# Redesigning a minibinder against a NUDIX domain protein

The starting design is a helical minibinder of 86 residues, and its target is a NUDIX domain-containing protein from Alphaproteobacteria. Every structure and binding effect described here is computed, and none is measured.

Target sequence: MMRRFGKVPNLGKKYARRPGVYAILTRGDQILLTYQEEPDFEFQLPGGGIDKGENSIQALHREVLEETGWLISKPRFLGVYKRFVYMPEYKMHAEKICKIYHAVPSLKTSNLLEKGHTAHIMHSHLALRLIRGGDLHFLENHLKKI

Starting design: MSFLDELYDIFVELYRARRKSKNYEDVRKAAKKALEKLEKNKTDKEKEIIKEIIKGLKKQKDGSLESIVAIIIKASKKVEAYLSKE

Predicted complex (target, then binder):
């Protein structure tokens, strides 16, 4: 059963399903996050949508590389959650399916990142204060096990 | 609550205040006040770290959220280095 985080969907609206992949990237007590300017100017787990022709793992590697410049190893699926949002850039209501992975940042190969993103390594205590919602749920659970 | 946790509470409040589009000077003054209050009853080394953070905030002319994030991250790494020497 997939848990919902955030707003209850409007019964009168149709929501387009939008699968995405996101990574909890840790090495010891340090976590790699992205900071994204538009639209919300917030810290996030690296990740994004799955492109046509990609599987989830291919998308995870691509999104982490694009947003942080890091290669990753040992991706492990942790779970999935859903949330309902309005996406103004597409003028549509979306049911975002957020697949959460853990992986290890292996090698930083690029400083040329996707526009509007910066990458930040920080202590887990700071990351827990910056991340919200379903991402926080999975991050907390992961850190409790280690 | 550890020194690291107390610093991170202040950083998160600074970050949240700036995201709400509060004037940078007001946000910087509030952060400085909180850091000075935190400095009470701290070791000389911890006070030194706090004073360096305050100095960094004063030098930042660009009040963009990205610049504030950079200051927070730089300061957290300095604290982590201090703690690793214990």
């Amino acid at each position: 059963m997939m848990r919902r985080f955030g707003k209850v969907p409007n019964l009168g609206k149709k929501y387009a399903r939008r699968p995405g992949v996101y990574a909890i990237l840790t090495r010891g007590d340090q976590i790699l996050l992205t900071y994204q300017e538009e639209p919300d100017f917030e810290f996030q787990l690296p990740g994004g949508g799955i492109d046509k022709g990609e599987n989830s793992i291919q998308a995870l590697h691509r999104e982490v590389l694009e947003e942080t410049g890091w290669l990753i190893s040992k991706p492990r699926f942790l779970g999935v959650y859903k949330r309902f949002v309005y996406m103004p850039e597409y003028k549509m209501h979306a049911e975002k399916i957020c697949k959460i992975y853990h992986a290890v940042p292996s090698l930083k190969t690029s400083n040329l990142l996707e526009k509007g993103h910066t990458a930040h390594i920080m202590h887990s205590h700071l990351a827990l204060r910056l991340i919200r919602g379903g991402d926080l749920h999975f991050l907390e659970n992961h850190l409790k096990k280690i | 609550m550890s020194f690291l946790d107390e610093l991170y509470d202040i950083f998160v409040e600074l970050y949240r205040a700036r995201r709400k589009s509060k004037n940078y000077e007001d946000v910087r003054k509030a952060a400085k006040k909180a850091l000075e209050k935190l400095e009470k009853n701290k070791t000389d080394k911890e006070k030194e770290i706090i004073k360096e953070i305050i100095k960094g905030l004063k030098k930042q002319k660009d009040g963009s959220l990205e610049s504030i994030v950079a200051i927070i991250i730089k300061a957290s790494k300095k604290v982590e280095a201090y703690l690793s020497k214990e």

The binder meets the target with its first and fourth helices. On helix 1, Asp5, Tyr8, Asp9 and Val12 face a target helix bearing His125, Leu126 and Arg129, with both aspartates forming salt bridges to that arginine. Farther along, the binder's Tyr15 and Arg19 hydrogen-bond to the target's backbone between Asp40 and Phe43.

On helix 4, Leu65, Glu66, Val69, Ile73 and Glu80 cover a mostly strand-built target surface that includes Tyr35, Phe43, His120, Met122 and His123, while Ile72 rests on the target's Leu126. Each step alters the running best, initially this design, and is judged against it.

## Step 1: E80R

E80R is predicted to be very damaging. The binder's Glu80, on helix 4, lies against the target's His123. Arginine reverses the charge and lengthens the side chain, and the variant cannot be placed reliably on the target. Either property could be responsible, and the change is dropped.

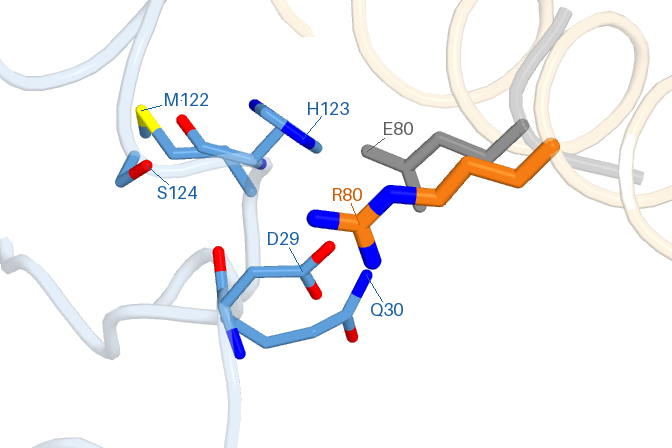
E80R laid onto the earlier design's pose near the target's Asp29, Gln30 and His123, with the old side chain gray, the new one orange and target residues blue. The close-ups each come from a single predicted structure, whose polar contacts are dashed; the discussion ignores those that don't recur across predictions.

## Step 2: L65A

L65A is predicted to be harmless, though it brings no gain. The binder's Leu65 nestles against the target's Tyr35 and Phe41, which alanine scarcely reaches. Elsewhere, the binder's Lys77 gains a hydrogen bond to the backbone of the target's Ile121, while those from Asp5 to the target's His125 and Tyr15 to its Phe41 disappear. Leucine's bulk seems dispensable, but the running best stays unchanged.

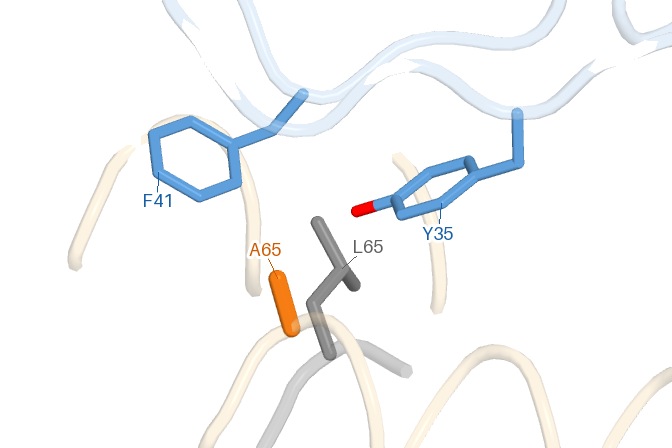
L65A beside the target's Tyr35 and Phe41.

## Step 3: Y15I/R19K

With Y15I/R19K, the design is expected to be a weaker binder. The binder's Tyr15 hydrogen-bonds to the backbone of the target's Phe41 and Phe43 and leans on Phe43 and Leu130; isoleucine, lacking both ring and hydroxyl, only grazes Leu130. The binder's Arg19 bonds to the backbone of the target's Asp40 and Phe41 and pairs with Glu42; lysine keeps the charge but hardly engages them. Losing this network probably explains the decline, though the blame cannot be divided. Neither change is kept.

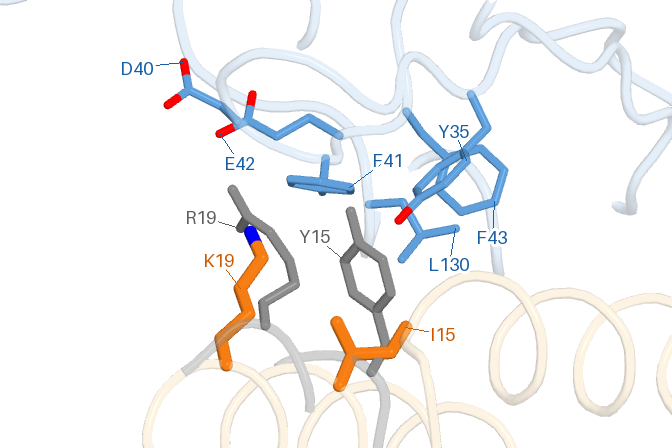
Y15I/R19K near the target's Asp40, Phe41, Glu42, Phe43 and Leu130.

## Step 4: Y8S/I73A

The pair Y8S/I73A is predicted to be severely harmful. The binder's Tyr8 covers the target's His125, Leu126 and Arg129, and its Ile73 sits on the target's His120 and Met122. Shrinking both removes contact surface from each binding helix at once, and no dependable complex emerges. Either change might be the cause, and both are discarded.

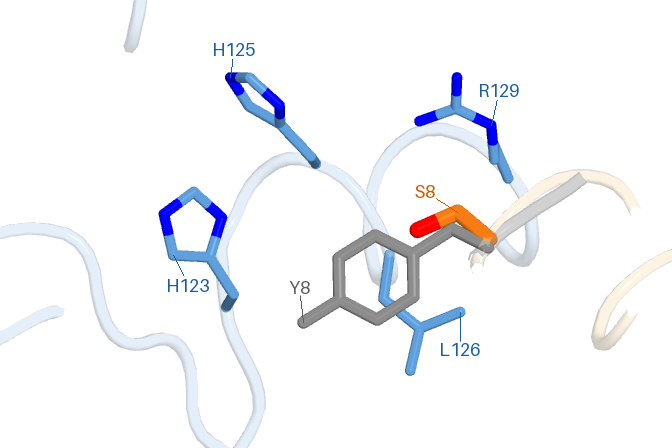
Y8S laid onto the earlier design's pose by the target's His123, His125, Leu126 and Arg129.

## Step 5: E66H

E66H is predicted to be tolerated, leaving the design about level. The binder's Glu66 touches the target's Tyr35 and Glu37, bringing like charges together. Histidine removes that pairing but makes little contact with either residue. The binder also loses Tyr15's hydrogen bond to the target's Phe43, Arg19's salt bridge to its Glu42 and Leu65's contact with its Tyr35. These losses may cancel any relief from repulsion, and Glu66 stays.

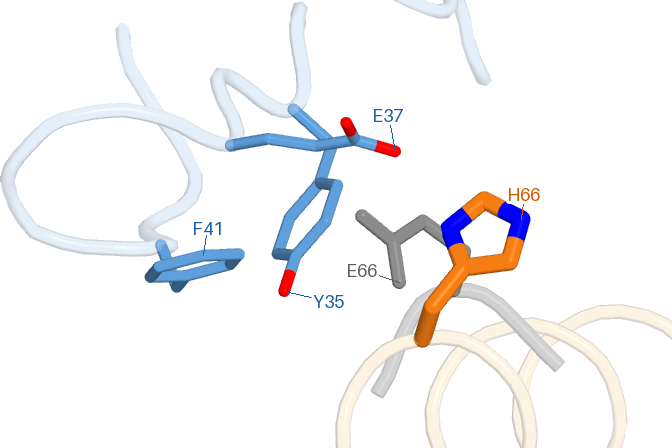
E66H next to the target's Tyr35, Glu37 and Phe41.

## Step 6: L4F

The L4F variant is expected to be a much weaker binder. Leu4, near the start of the binder's helix 1, only brushes the target's His123, yet phenylalanine here leaves the binding arrangement uncertain. A rigid ring may fit poorly in the available space, although the slight original contact does not explain so large an effect. Leucine is retained.

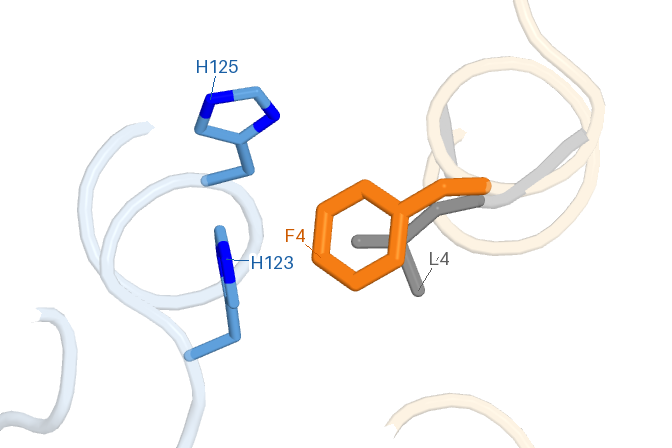
L4F laid onto the earlier design's pose beside the target's His123 and His125.

## Step 7: Y8H

Y8H is predicted to be harmless. Where the binder's Tyr8 spans the target's His125, Leu126 and Arg129, the smaller histidine holds only Leu126. The binder's Phe11 now settles against the target's Phe43, Leu126 and Leu130. That may compensate for the lost coverage and for lost polar links, from Asp5 to the target's His125 and Arg129 and from Tyr15 to its Phe41. With no net gain, the change is not adopted.

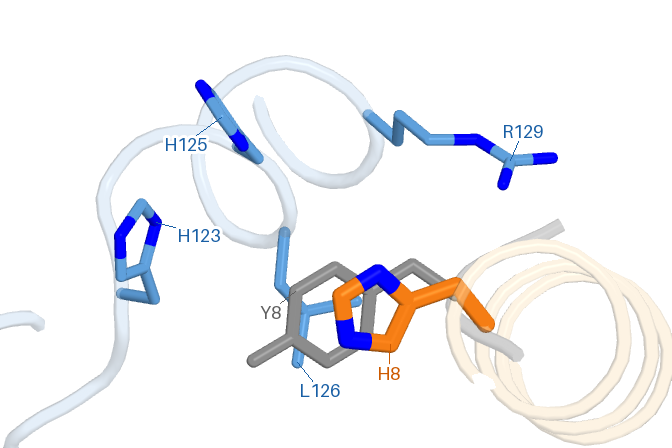
Y8H among the target's His123, His125, Leu126 and Arg129.

## Step 8: Y8Q

Y8Q, by contrast, is predicted to be highly damaging. Glutamine puts a flexible, polar amide where the binder's tyrosine lies over the target's His125, Leu126 and Arg129, and the modelled complex becomes unreliable. Since the smaller histidine is tolerated, size alone is an unlikely explanation; the amide may be a poor neighbour for the hydrophobic Leu126. The running best is unchanged.

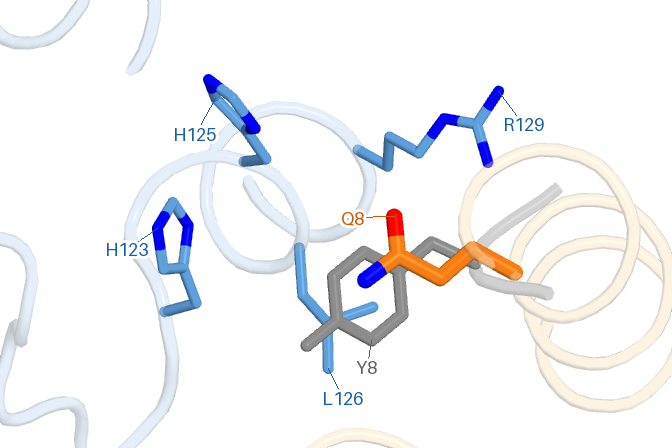
Y8Q at the target's His123, His125, Leu126 and Arg129.

## Step 9: V12A

V12A is predicted to be strongly advantageous. The binder's Val12 presses against the target's Arg129, and alanine keeps that contact. The hydrogen bonds from Asp5 to the target's His125 and from Tyr15 to its Phe41 are actually lost, so the contacts do not explain the gain. Plausibly, a methyl group lets the helices sit together more comfortably, and alanine also favors a helix more than branched valine does. This design becomes the running best.

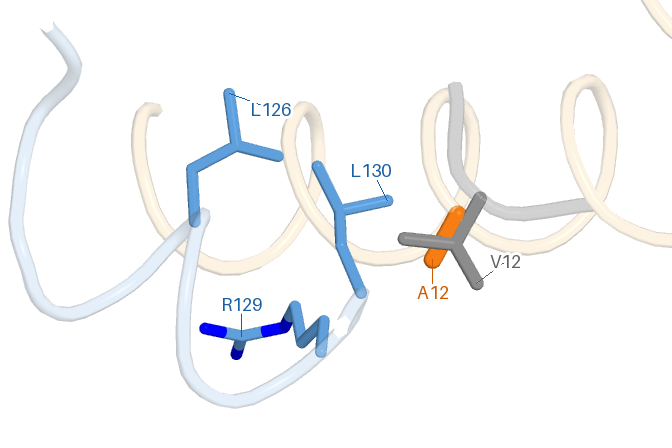
V12A facing the target's Leu126, Arg129 and Leu130.

## Step 10: Y8A/L65M

Added to V12A, Y8A/L65M is predicted to be helpful. In the running best, the binder's Tyr8 touches the target's His123, His125, Leu126 and Arg129. Alanine keeps Leu126 and Arg129, while the binder's Leu4 takes up His123 and its Asp5 regains the hydrogen bond to His125. On helix 4, Leu65 reaches only the target's Tyr35, whereas flexible methionine also reaches Phe41.

Neither change can be credited alone, but position 8 evidently needs no ring in this setting. Both are carried forward.

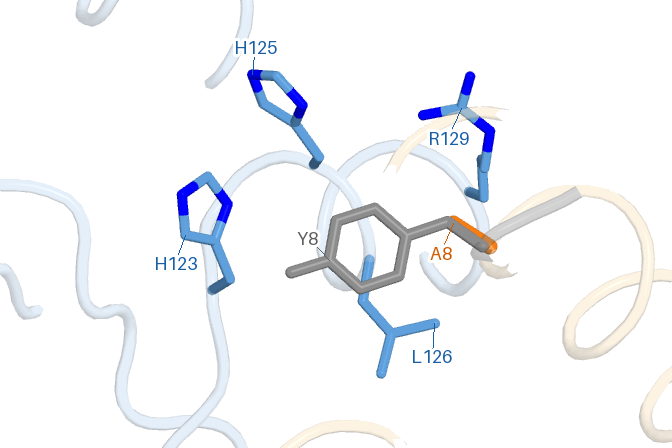
Y8A opposite the target's His123, His125, Leu126 and Arg129.

## Step 11: R16F

R16F yields what is expected to be a stronger binder. The binder's Arg16 makes only glancing contact with the target's Arg129, in an already positive neighbourhood. Phenylalanine lies against the target's Leu130 and Arg132, and the binder's Arg19 is no longer close to Arg132. Trading a positive charge for a ring that suits both leucine and arginine is the likely benefit, even though the binder's Glu80 now approaches the target's like-charged Asp29. Phe16 joins the running best.

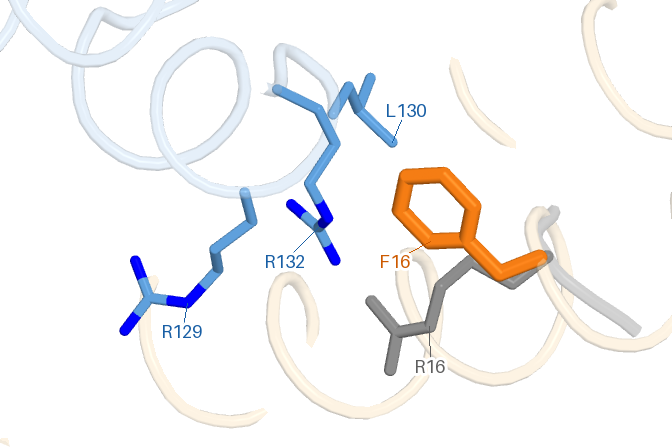
R16F near the target's Arg129, Leu130 and Arg132.

## Step 12: L4A/I49L

Together, L4A/I49L are predicted to be harmful. The binder's Leu4 now rests on the target's His123, and alanine touches His125 instead. Position 49, on binder helix 3, has no lasting target contact with either side chain. The binder's Glu80 leaves the target's Asp29 and bonds to the His123 backbone, but this does not rescue the design. Losing leucine's contact is a plausible cause, although I49L could act through the binder's fold. Both are set aside.

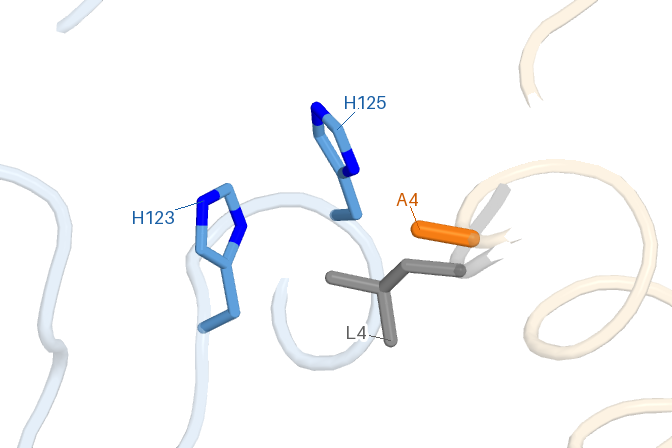
L4A beside the target's His123 and His125.

## Step 13: A12W

A12W is predicted to be extremely damaging. The binder's Ala12 sits directly against the target's Arg129, and with tryptophan there no trustworthy bound arrangement is found. Alanine outperforms valine, and the much larger tryptophan fares very badly, which suggests there is little room between the helices. Ala12 remains.

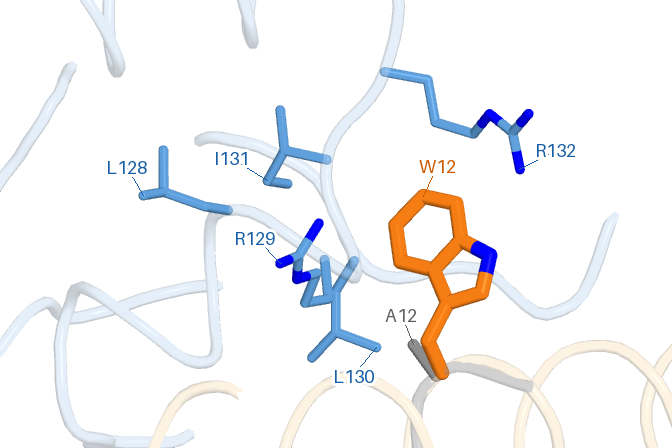
A12W by the target's Arg129, Leu130 and Arg132.

## Step 14: V69E

A far weaker binder is expected from V69E. In the running best, Val69 on helix 4 is tucked against the target's Tyr35 and Phe43. With glutamate, the binder's placement becomes doubtful, probably because covering these aromatic rings would strip water from a charged group. The change is rejected.

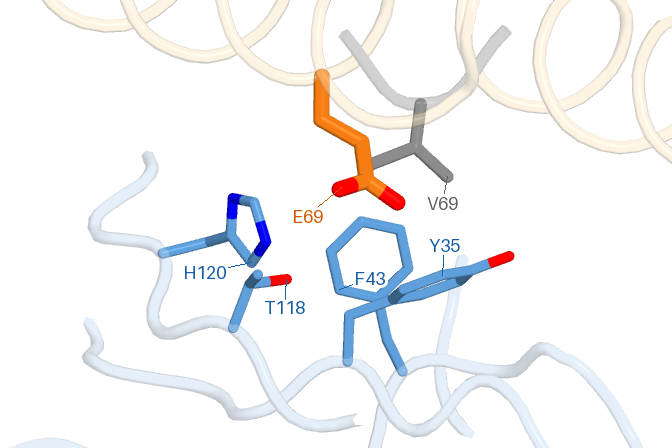
V69E near the target's Tyr35, Phe43 and His120.

## Step 15: L4G

L4G is predicted to be harmful. Glycine gives up the binder's leucine contact with the target's His123 and hardly meets His125. The binder's Asp5 loses its hydrogen bond to His125, although Asp5 and Ala8 gain contacts with the target's Arg129 and His125 respectively, and Glu80 moves away from its Asp29. As with alanine, the side chain's reach seems to be missed, and glycine may also loosen the helix. Leu4 stays.

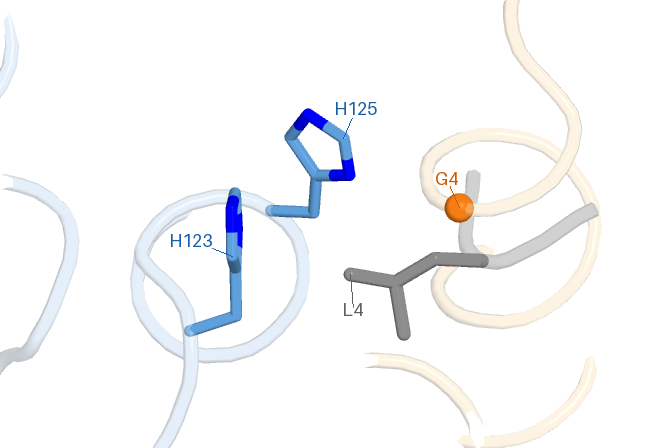
L4G alongside the target's His123 and His125.

## Step 16: L4I/F16I

The combination L4I/F16I is predicted to be very damaging. The binder's Ile4 keeps the target's His123 and adds His125, but Ile16 makes no sustained contact where phenylalanine covers the target's Leu130 and Arg132. The binder's Arg19 again lies near the like-charged Arg132, and its Glu80 gains contact with the target's Gln30. The missing ring is the more obvious suspect, though L4I is not tested alone. Neither change survives.

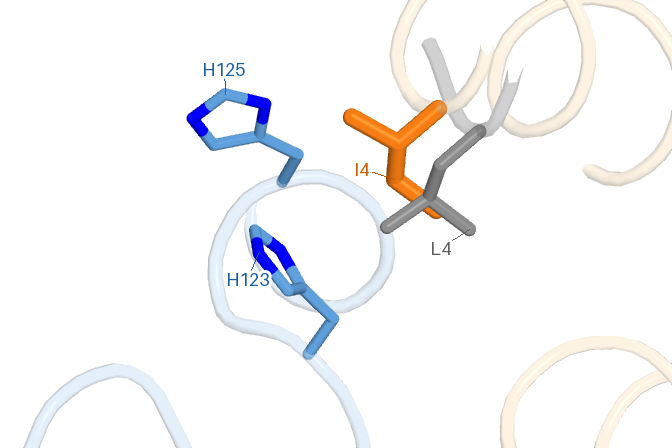
L4I next to the target's His123 and His125.

## Step 17: D5E/F16Y

D5E/F16Y is predicted to be tolerated, with no clear advantage. The binder's Glu5 still touches the target's His125 but lacks aspartate's hydrogen bond to it and salt bridge to Arg129. At binder position 16, tyrosine keeps the contact with the target's Arg132 and adds a hydrogen bond to it, while exchanging phenylalanine's packing against Leu130 for a bond to its backbone. The two changes may offset each other, or both may matter little. The running best stands.

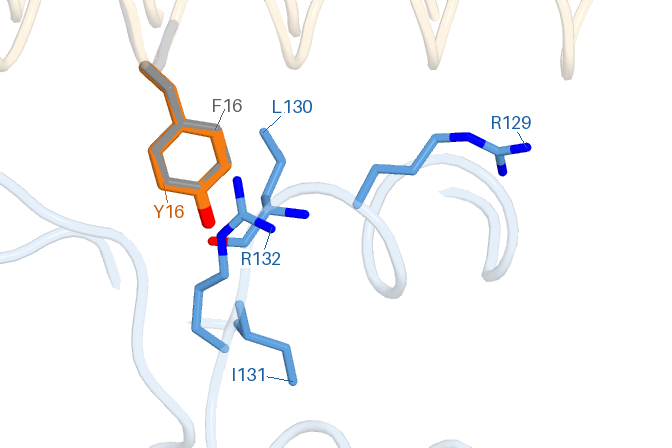
F16Y among the target's Arg129, Leu130 and Arg132.

## Step 18: Y15E

Y15E is predicted to be severely harmful. The binder's Tyr15 lies against the target's Phe43 and Leu130 and hydrogen-bonds to the Phe43 backbone. Glutamate removes the ring and brings a negative charge to this hydrophobic patch, near the target's Glu42, and no convincing complex results. Along with step 3, this suggests that the site depends on tyrosine's combination of ring and hydroxyl. The change is dropped.

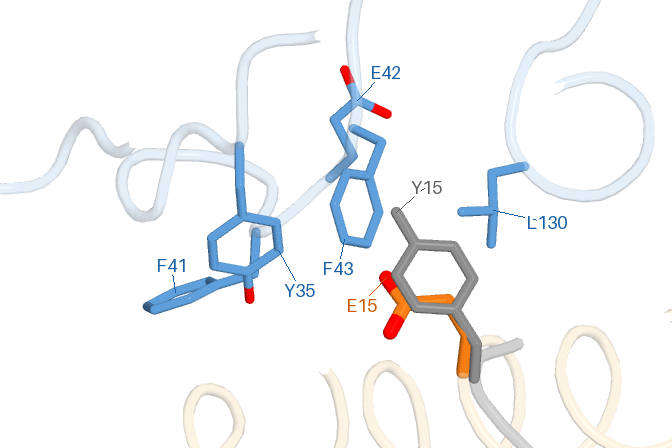
Y15E near the target's Phe41, Glu42, Phe43 and Leu130.

## The resulting design

The overall best is the design from step 11, carrying Y8A/V12A/R16F/L65M. It is expected to be a much stronger binder than the starting design, and its interface is modelled with confidence.

Final design: MSFLDELADIFAELYFARRKSKNYEDVRKAAKKALEKLEKNKTDKEKEIIKEIIKGLKKQKDGSMESIVAIIIKASKKVEAYLSKE

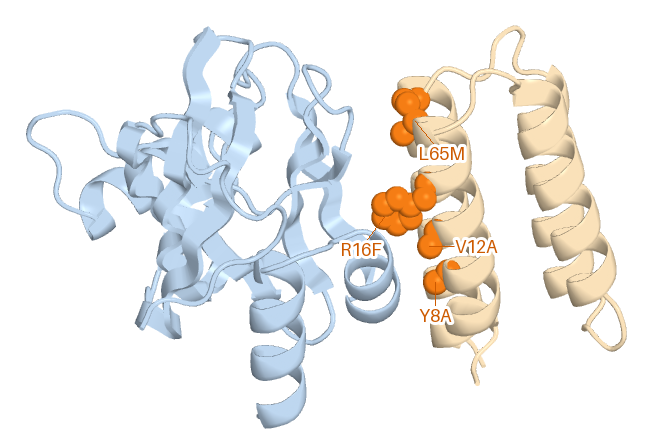
The whole final complex, with the target pale blue, the binder pale orange and the side chains that differ from the start as orange spheres.

## What this target wants from a binder

Against the target helix bearing Leu126 and Arg129, the predictions favor small side chains: alanine at binder position 12, and alanine at 8, though the latter is tested only alongside Met65. Around them, Asp5 and Asp9 pair with the target's Arg129, and leucine at position 4 is preferred beside its His123.

Farther along helix 1, they favor aromatic rings: Tyr15 against the target's Phe43 and Leu130, and phenylalanine, or possibly tyrosine, at 16 against its Arg132. Arg19 ties the binder to the target's Asp40, Phe41 and Glu42, although its value is not isolated.

On helix 4, the favored surface is largely hydrophobic, with Met65 and Val69 over the target's Tyr35, Phe41 and Phe43, Ile72 on its Leu126 and Ile73 on its His120. Positions 65 and 66 appear forgiving, while position 80 does much better with glutamate than arginine.

The predictions argue against bulk at binder position 12, glutamate at 15 or 69, glutamine at 8, and phenylalanine or glycine at 4. They also disfavor shrinking 8 and 73 together, and the paired changes that replace the ring at 15 or 16 with isoleucine.